# Mutational analysis of a nanobody designed against antitoxin HicB

The binder covered a surface of antitoxin HicB, from an Actinomycetes bacterium, formed by strands, an adjacent helix and nearby loops. The strands presented aromatic, aliphatic and polar side chains, and the helix carried glutamates among hydrophobic residues. All structures and outcomes came from computational prediction, and none was measured.

Target sequence (possibly a single domain): MVEVVERKTYHVDAYQDDKWWVLQVQEMPNAISQVKSLDQADEWIREAINIVSDEPEDSFDVVIIPVVGEELEAALAEAREFAAELDQFQQRMARMSRSVVHELSKLNIKGKDIAAILKVSPQRVSQLLKGNK

Starting nanobody, 115 residues: EVQLVESGGGLVQAGESLRLSCAASGSIDDNYTIGWYRQPPGKQREGVAAIQPIDYTIYAESVKGRFAISKANAKNTVYLQMNSLRPEDTAVYYCKVRADTRKYWGQGTQVTVSS

Predicted structure:
């Protein structure tokens, strides 16, 4: 019988210590690494996990969690929520605009005039008529 | 470019100790990791220990408490002190240096532990 093995996910806290980001695996406290830039963190911590646990580096997932202080974390969470809301409004606006452009086109209103009605560029009207996102 | 030379391997009895050395030559900057890997007979190479740029050390669970990795004062030599050796520690031991994205391996030194 072939056993389906779910991939482990390791959560890695990244703390600034002088010029370094120190990486510590929450689930494996003795797996520690260090990088100068967070874009290197995934590769380097996988090596540390492999040494400690003998798990192949490509057999698990890693989530890097920069720890930047409680006050700044709250601000970042708020910014992420606002960005998500903005994206939802933009998607809704695009769907509504596409619907309106389609209906105005059925009335034989030219793209130039549709653009004037919606206060968008004629290029944007053309994109909406083609059905492109 | 970095060249790595391991030494200190040999044949020992179970329970005895060995000290491996890894001498690095060439240009190494401050932000490298030096570690030891081993390849047991008929098995894949596995990690043993590593020392990070600001002297954090990590160990495989199978050797924790028995092996100790350290740097010499000159920074170009790394030691692996192997205590309470067991037959399953028999392997070719390799030194590895990681500097940014570059990896360098030594040629290996044989350690054989008889029961």
């Amino acid at each position: 019988m072939v056993e389906v093995v779910e991939r482990k996910t390791y959560h890695v806290d990244a703390y600034q210590d002088d010029k370094w980001w120190v990486l510590q695996v929450q689930e494996m406290p003795n797996a520690i690494s260090q990088v100068k830039s967070l874009d290197q963190a995934d590769e380097w911590i996988r090596e540390a996990i492999n040494i400690v646990s003998d798990e192949p580096e490509d057999s698990f997932d890693v989530v890097i969690i920069p720890v930047v202080g409680e006050e700044l974390e709250a601000a970042l969470a708020e910014a992420r929520e606002f960005a998500a809301e903005l994206d939802q409004f933009q998607q809704r606006m695009a769907r509504m605009s596409r619907s309106v452009v389609h209906e105005l086109s059925k009335l034989n209103i030219k793209g130039k005039d549709i653009a004037a009605i919606l206060k968008v560029s004629p290029q944007r009207v053309s994109q909406l008529l083609k059905g492109n996102k | 470019e970095v060249q790595l030379v391991e030494s200190g391997g040999g044949l020992v009895q179970a329970g005895e100790s060995l000290r491996l050395s890894c001498a690095a030559s060439g240009s190494i900057d401050d932000n490298y990791t030096i570690g030891w890997y081993r390849q047991p007979p008929g098995k894949q190479r596995e990690g043993v220990a590593a020392i990070q740029p600001i002297d954090y050390t990590i160990y495989a669970e199978s050797v924790k408490g028995r092996f100790a990795i350290s740097k010499a004062n000159a920074k170009n030599t790394v030691y692996l002190q192997m205590n309470s050796l067991r037959p399953e520690d028999t392997a070719v031991y390799y030194c590895k240096v990681r500097a940014d994205t570059r990896k360098y391996w030594g040629q290996g030194t044989q350690v054989t532990v008889s029961s």

Numbering runs sequentially along each chain and follows no antibody scheme. All mutations were in the binder, and each variant was compared with the baseline, the best design up to that point.

## 1. Y32I and I54L

Binder Y32 in CDR1 had no stable contact. I54 in CDR2 lay against target W20 and Q34, with a backbone hydrogen bond to Q34. Introduced together, Y32I and I54L improved the predicted affinity, and the variant became the baseline.

Binder I32 grazed target W44, while L54 retained only the packing on target W20. Binder N31 and Y56 lost contact with target K36 and V22, respectively. These changes did not explain the gain.

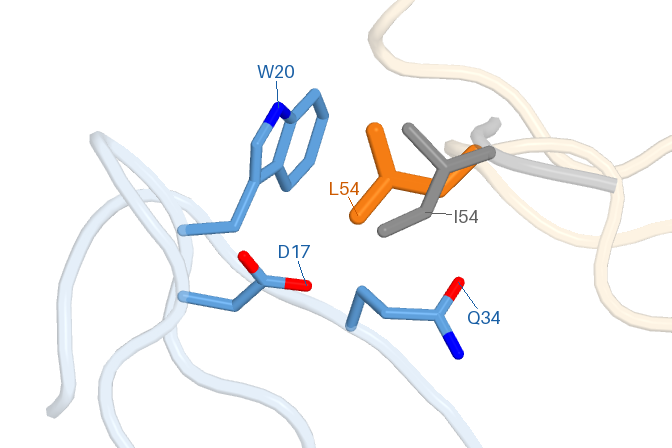
I54L beside target D17, W20 and Q34, with the old side chain gray, the new one orange and target residues blue. Throughout, dashed lines are the polar contacts of just the one model drawn; the text counts only contacts that most of the models share.

## 2. L54Y and D100M

Binder L54 rested on target W20, and D100 in CDR3 brushed target Q40 and W44. The probable effect of L54Y with D100M was a severe impairment of binding.

No reliable pose was obtained. Tyrosine may have been too bulky beside the target tryptophan, although D100M could also have contributed.

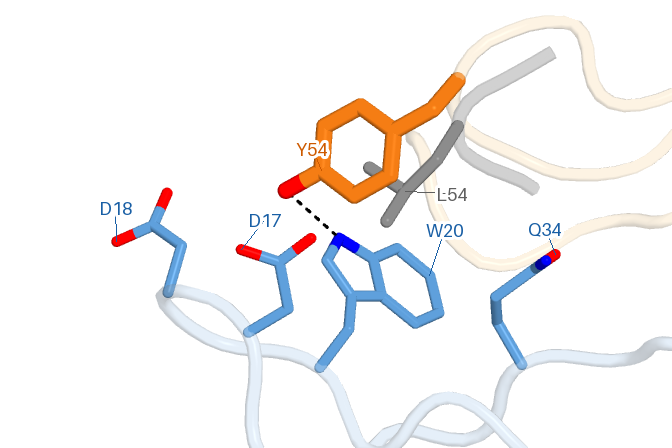
L54Y with target D17, D18, W20 and Q34.

## 3. N31Q and R98L

Binder N31 in CDR1 contacted target W20. R98 in CDR3 packed against target E43, W44 and E47 and formed salt bridges with the glutamates. Placed in the baseline, N31Q and R98L left predicted binding about where it was and were not kept.

The longer Q31 added packing on target V35 and W44 and hydrogen bonds to Q40 and the K36 backbone. Binder L98 still touched target W44 and E47 but could not form salt bridges. Gains and losses may have cancelled.

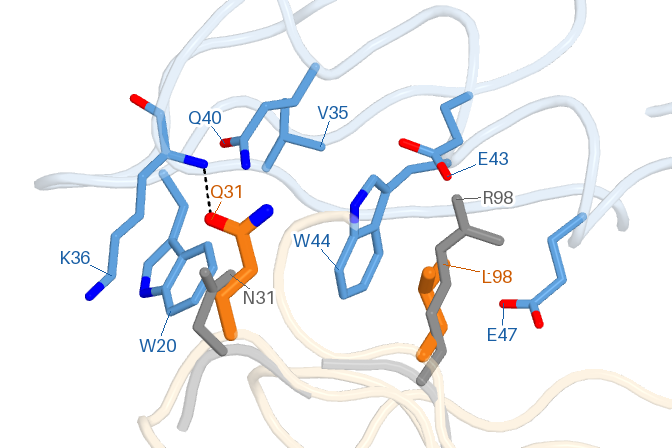
N31Q and R98L with target W20, V35, K36, Q40, E43, W44 and E47.

## 4. N31F and T33D

In CDR1, N31 touched target W20, and T33 lay at the edge of target W44. With N31F and T33D, the modelled interaction was badly undermined.

The pose shifted, and binder F31 found no stable partner. Binder D33 sat near target E47, suggesting charge repulsion that a new salt bridge from binder K103 to E47 did not offset.

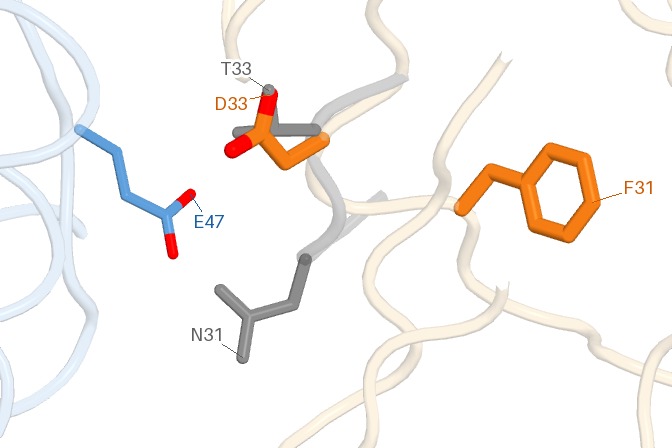
N31F and T33D near target E47, with the old binder superimposed on the new pose.

## 5. Q52Y and L54W

Binder Q52 in CDR2 hydrogen-bonded to the backbone of target I32 and packed on target S33, while L54 met target W20. Predicted engagement by the Q52Y/L54W variant waned sharply.

The model could not place the binder with confidence. Large rings may have crowded CDR2 against the target strands, and tyrosine lacked the amide that had bonded to the backbone.

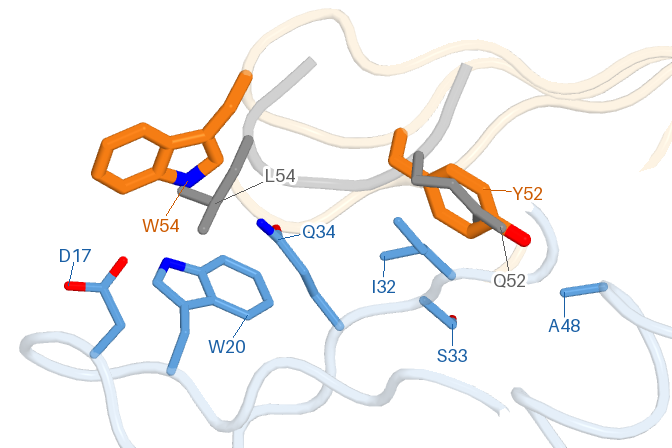
Q52Y and L54W with target D17, W20, I32, S33, Q34 and A48.

## 6. N31D and P53V

Binder N31 contacted target W20, and P53 in CDR2 lay against target W20, Q34 and W44. In predicted binding, N31D with P53V roughly matched the baseline, which was retained.

Binder D31 formed salt bridges with target K19 and K36, whereas V53 kept only target W20. Better charge pairing may have balanced the packing lost with proline.

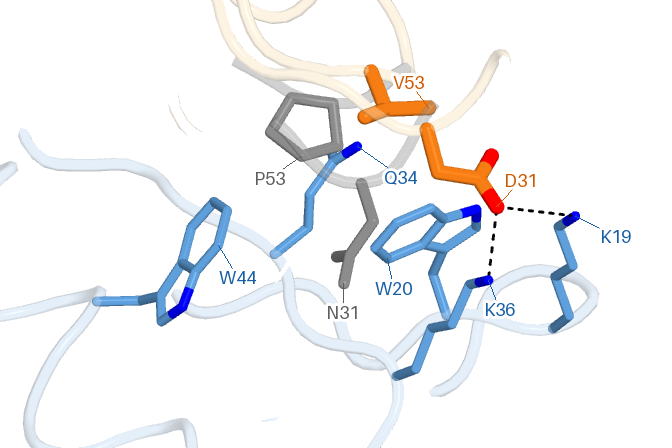
N31D and P53V with target K19, W20, Q34, K36 and W44.

## 7. L54D and Y56F

In CDR2, L54 packed against target W20, and Y56 against target I32 and Q34. Introducing L54D and Y56F severely compromised the predicted affinity.

No dependable pose emerged. Aspartate beside a tryptophan and near target D17 was the likelier cause, since Y56F removed only a hydroxyl, but neither was tested alone.

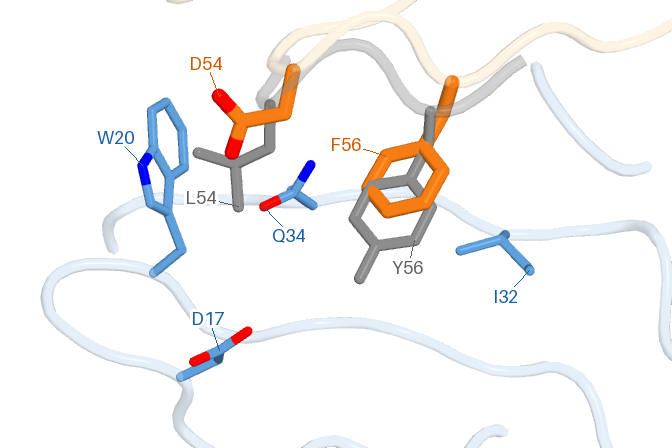
Y56F and L54D with target D17, W20, I32 and Q34.

## 8. N31Q and I58L

Binder N31 touched target W20, and I58 in CDR2 sat on target I32, A48 and I51. N31Q with I58L was a probable improvement in binding and became the baseline.

Binder Q31 again reached target V35 and W44 and hydrogen-bonded to Q40 and the K36 backbone. L58 exchanged target I32 for V52, and binder D100 gained hydrogen bonds to target Q40 and W44. Unlike variant 3, this one kept R98, which may have let glutamine's reach pay off, though leucine's fit on the helix could also have helped.

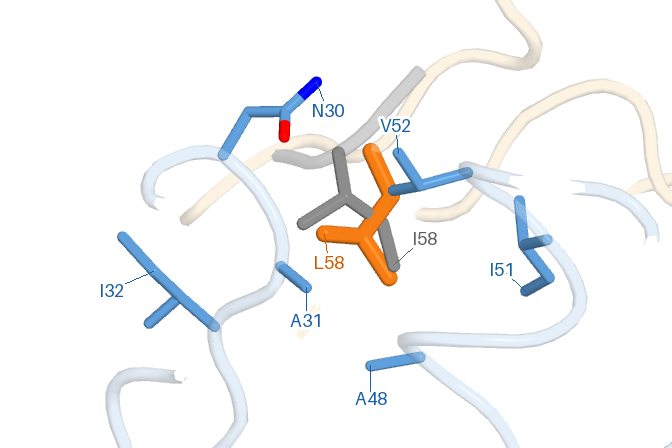
I58L with target N30, A31, I32, A48, I51 and V52.

## 9. R98L and A99Q

Binder R98 paired with target E43 and E47 and packed on W44, while its neighbor A99 had no stable contact. R98L and A99Q left computed binding essentially unchanged and were not adopted.

L98 retained packing on target W44 and E47, and Q99 only skimmed W44. As in variant 3, the arginine salt bridges appeared dispensable in the presence of a second mutation.

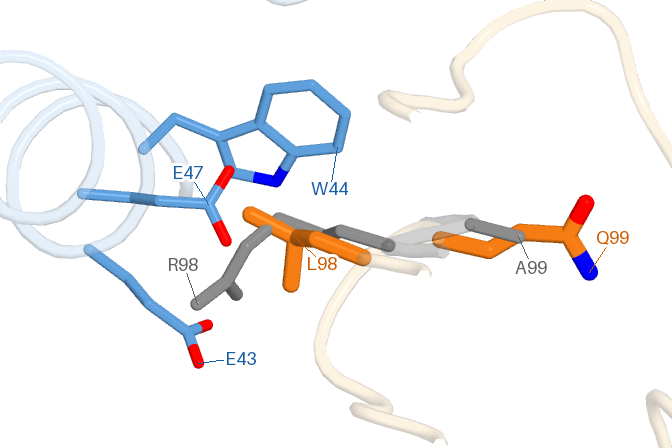
R98L and A99Q with target E43, W44 and E47.

## 10. L58V and D100L

Binder L58 covered target A48, I51 and V52. D100 hydrogen-bonded to target Q40 and, through its backbone, to W44. The predicted interaction was largely undisturbed by L58V and D100L, and the baseline stood.

The shorter V58 reached only target I51, which may have been sufficient. L100 lost the bond to target Q40 but kept the backbone bond, which required no particular side chain.

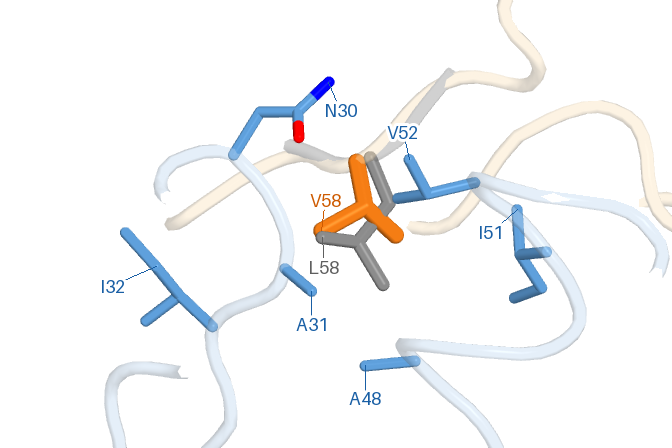
L58V with target N30, A31, I32, A48, I51 and V52.

## 11. Q31N and Q52N

Binder Q31 spanned target W20, V35, K36, Q40 and W44. Q52 hydrogen-bonded to target S33 and the backbone of target I32. Modelled engagement by the Q31N/Q52N variant waned.

Both asparagines bonded to target Q34 instead of the former hydrogen-bond partners, and N31 lost target V35. With the amide chemistry unchanged, shorter reach was the likely cause, at either position or both.

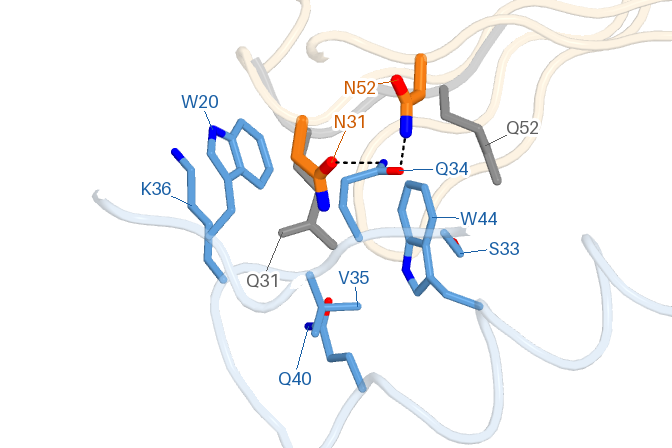
Q31N and Q52N with target W20, S33, Q34, V35, K36, Q40 and W44.

## 12. P53R and L54P

Binder P53 and L54 both lay against target W20 and Q34, and P53 also met W44. P53R with L54P fell far below the baseline in predicted binding.

R53 hydrogen-bonded to target Q34 but lost W44, and P54 lost W20. Binder D30 also lost a salt bridge with target K19, and D100 its bond to target W44. Moving the proline may have distorted CDR2 while removing leucine's hydrophobic contact.

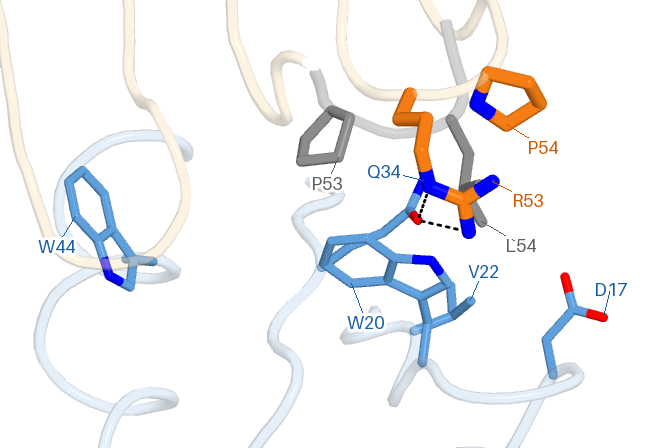
P53R and L54P with target D17, W20, V22, Q34 and W44.

## 13. I32Y and Y59R

Binder I32 made marginal contact with target W44, as did Y59 in CDR2 with target I51 and V52. Predicted affinity was roughly conserved with I32Y and Y59R, which were not carried forward.

Both replacements stayed equally peripheral, which probably explained the tolerance. The neutral return to tyrosine hinted that I54L had mattered more in variant 1.

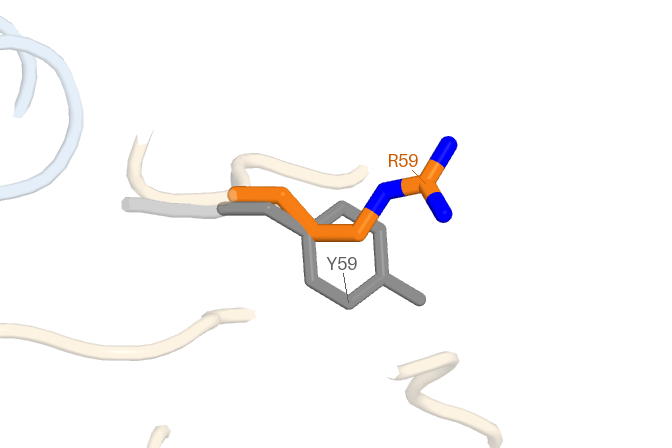
Y59R, with no target residue near enough to be drawn.

## 14. L54Y and L58F

Binder L54 contacted target W20 and Q34, and L58 contacted target A48, I51 and V52. L54Y with L58F probably caused a major loss of binding.

The pose was unresolved. Every aromatic tried at binder position 54 had accompanied this result, suggesting limited room there, so L58F itself could not be judged.

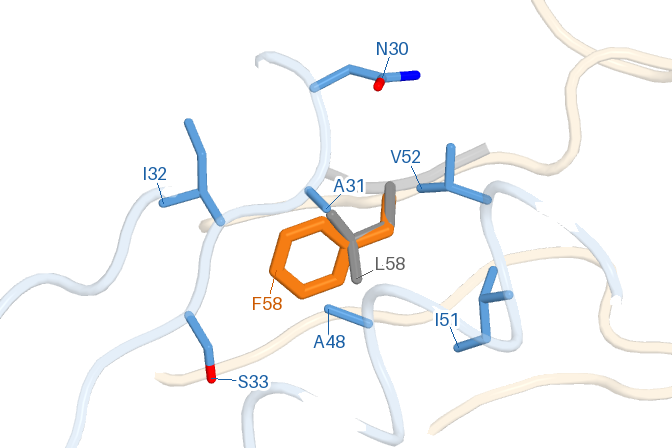
L58F with target N30, A31, I32, S33, A48, I51 and V52.

## 15. T33S and T101S

Binder T33 lightly touched target W44 and E47, and T101 in CDR3 grazed target Q40. T33S and T101S shifted predicted binding favorably and were kept.

Binder S33 packed on target W44, and S101 hydrogen-bonded to target Q40 and E43, while binder D100 gave up its bond to Q40. Removing the threonine methyl groups may have allowed a closer approach to the helix, though the individual contributions were not separated.

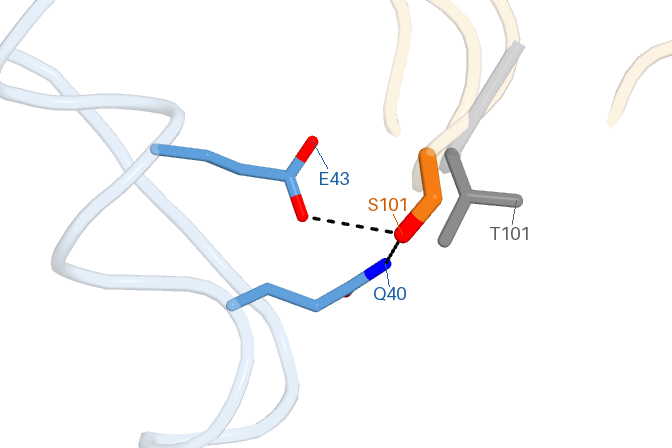
T101S with target Q40 and E43.

## Best design and interface requirements

Variant 15 was the best design, with a confidently modelled interface and predicted binding far better than at the start. It carried N31Q, Y32I, T33S, I54L, I58L and T101S.

Final sequence: EVQLVESGGGLVQAGESLRLSCAASGSIDDQISIGWYRQPPGKQREGVAAIQPLDYTLYAESVKGRFAISKANAKNTVYLQMNSLRPEDTAVYYCKVRADSRKYWGQGTQVTVSS

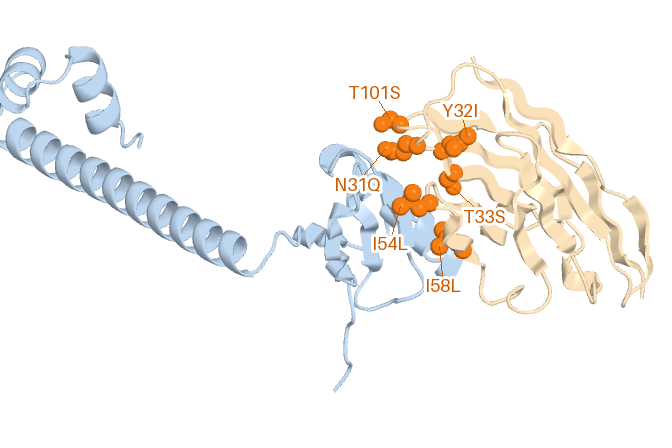
The final complex, with the target pale blue, the binder pale orange and side chains differing from the start as orange spheres.

Because mutations came in pairs, preferences at single positions remained inferences. On the target strands, the predictions favored binder P53 and an aliphatic residue, preferably leucine, at 54 against target W20 and Q34. They also favored glutamine at binder 31, reaching target K36 and Q40, and at 52, reaching target I32 and S33.

On the helix, they favored an aliphatic residue at binder 58 over target I51, and small serines at 33 and 101 facing target W44 and Q40/E43, respectively. Binder K96 and R98 complemented the helix glutamates, and D29 and D30 paired with target K36, although R98 was replaceable. Binder positions 32, 59 and 99 appeared permissive.

The predictions disfavored variants with an aromatic, aspartate or proline at binder 54, with both glutamines shortened, or with a negative charge at binder 33 near target E47.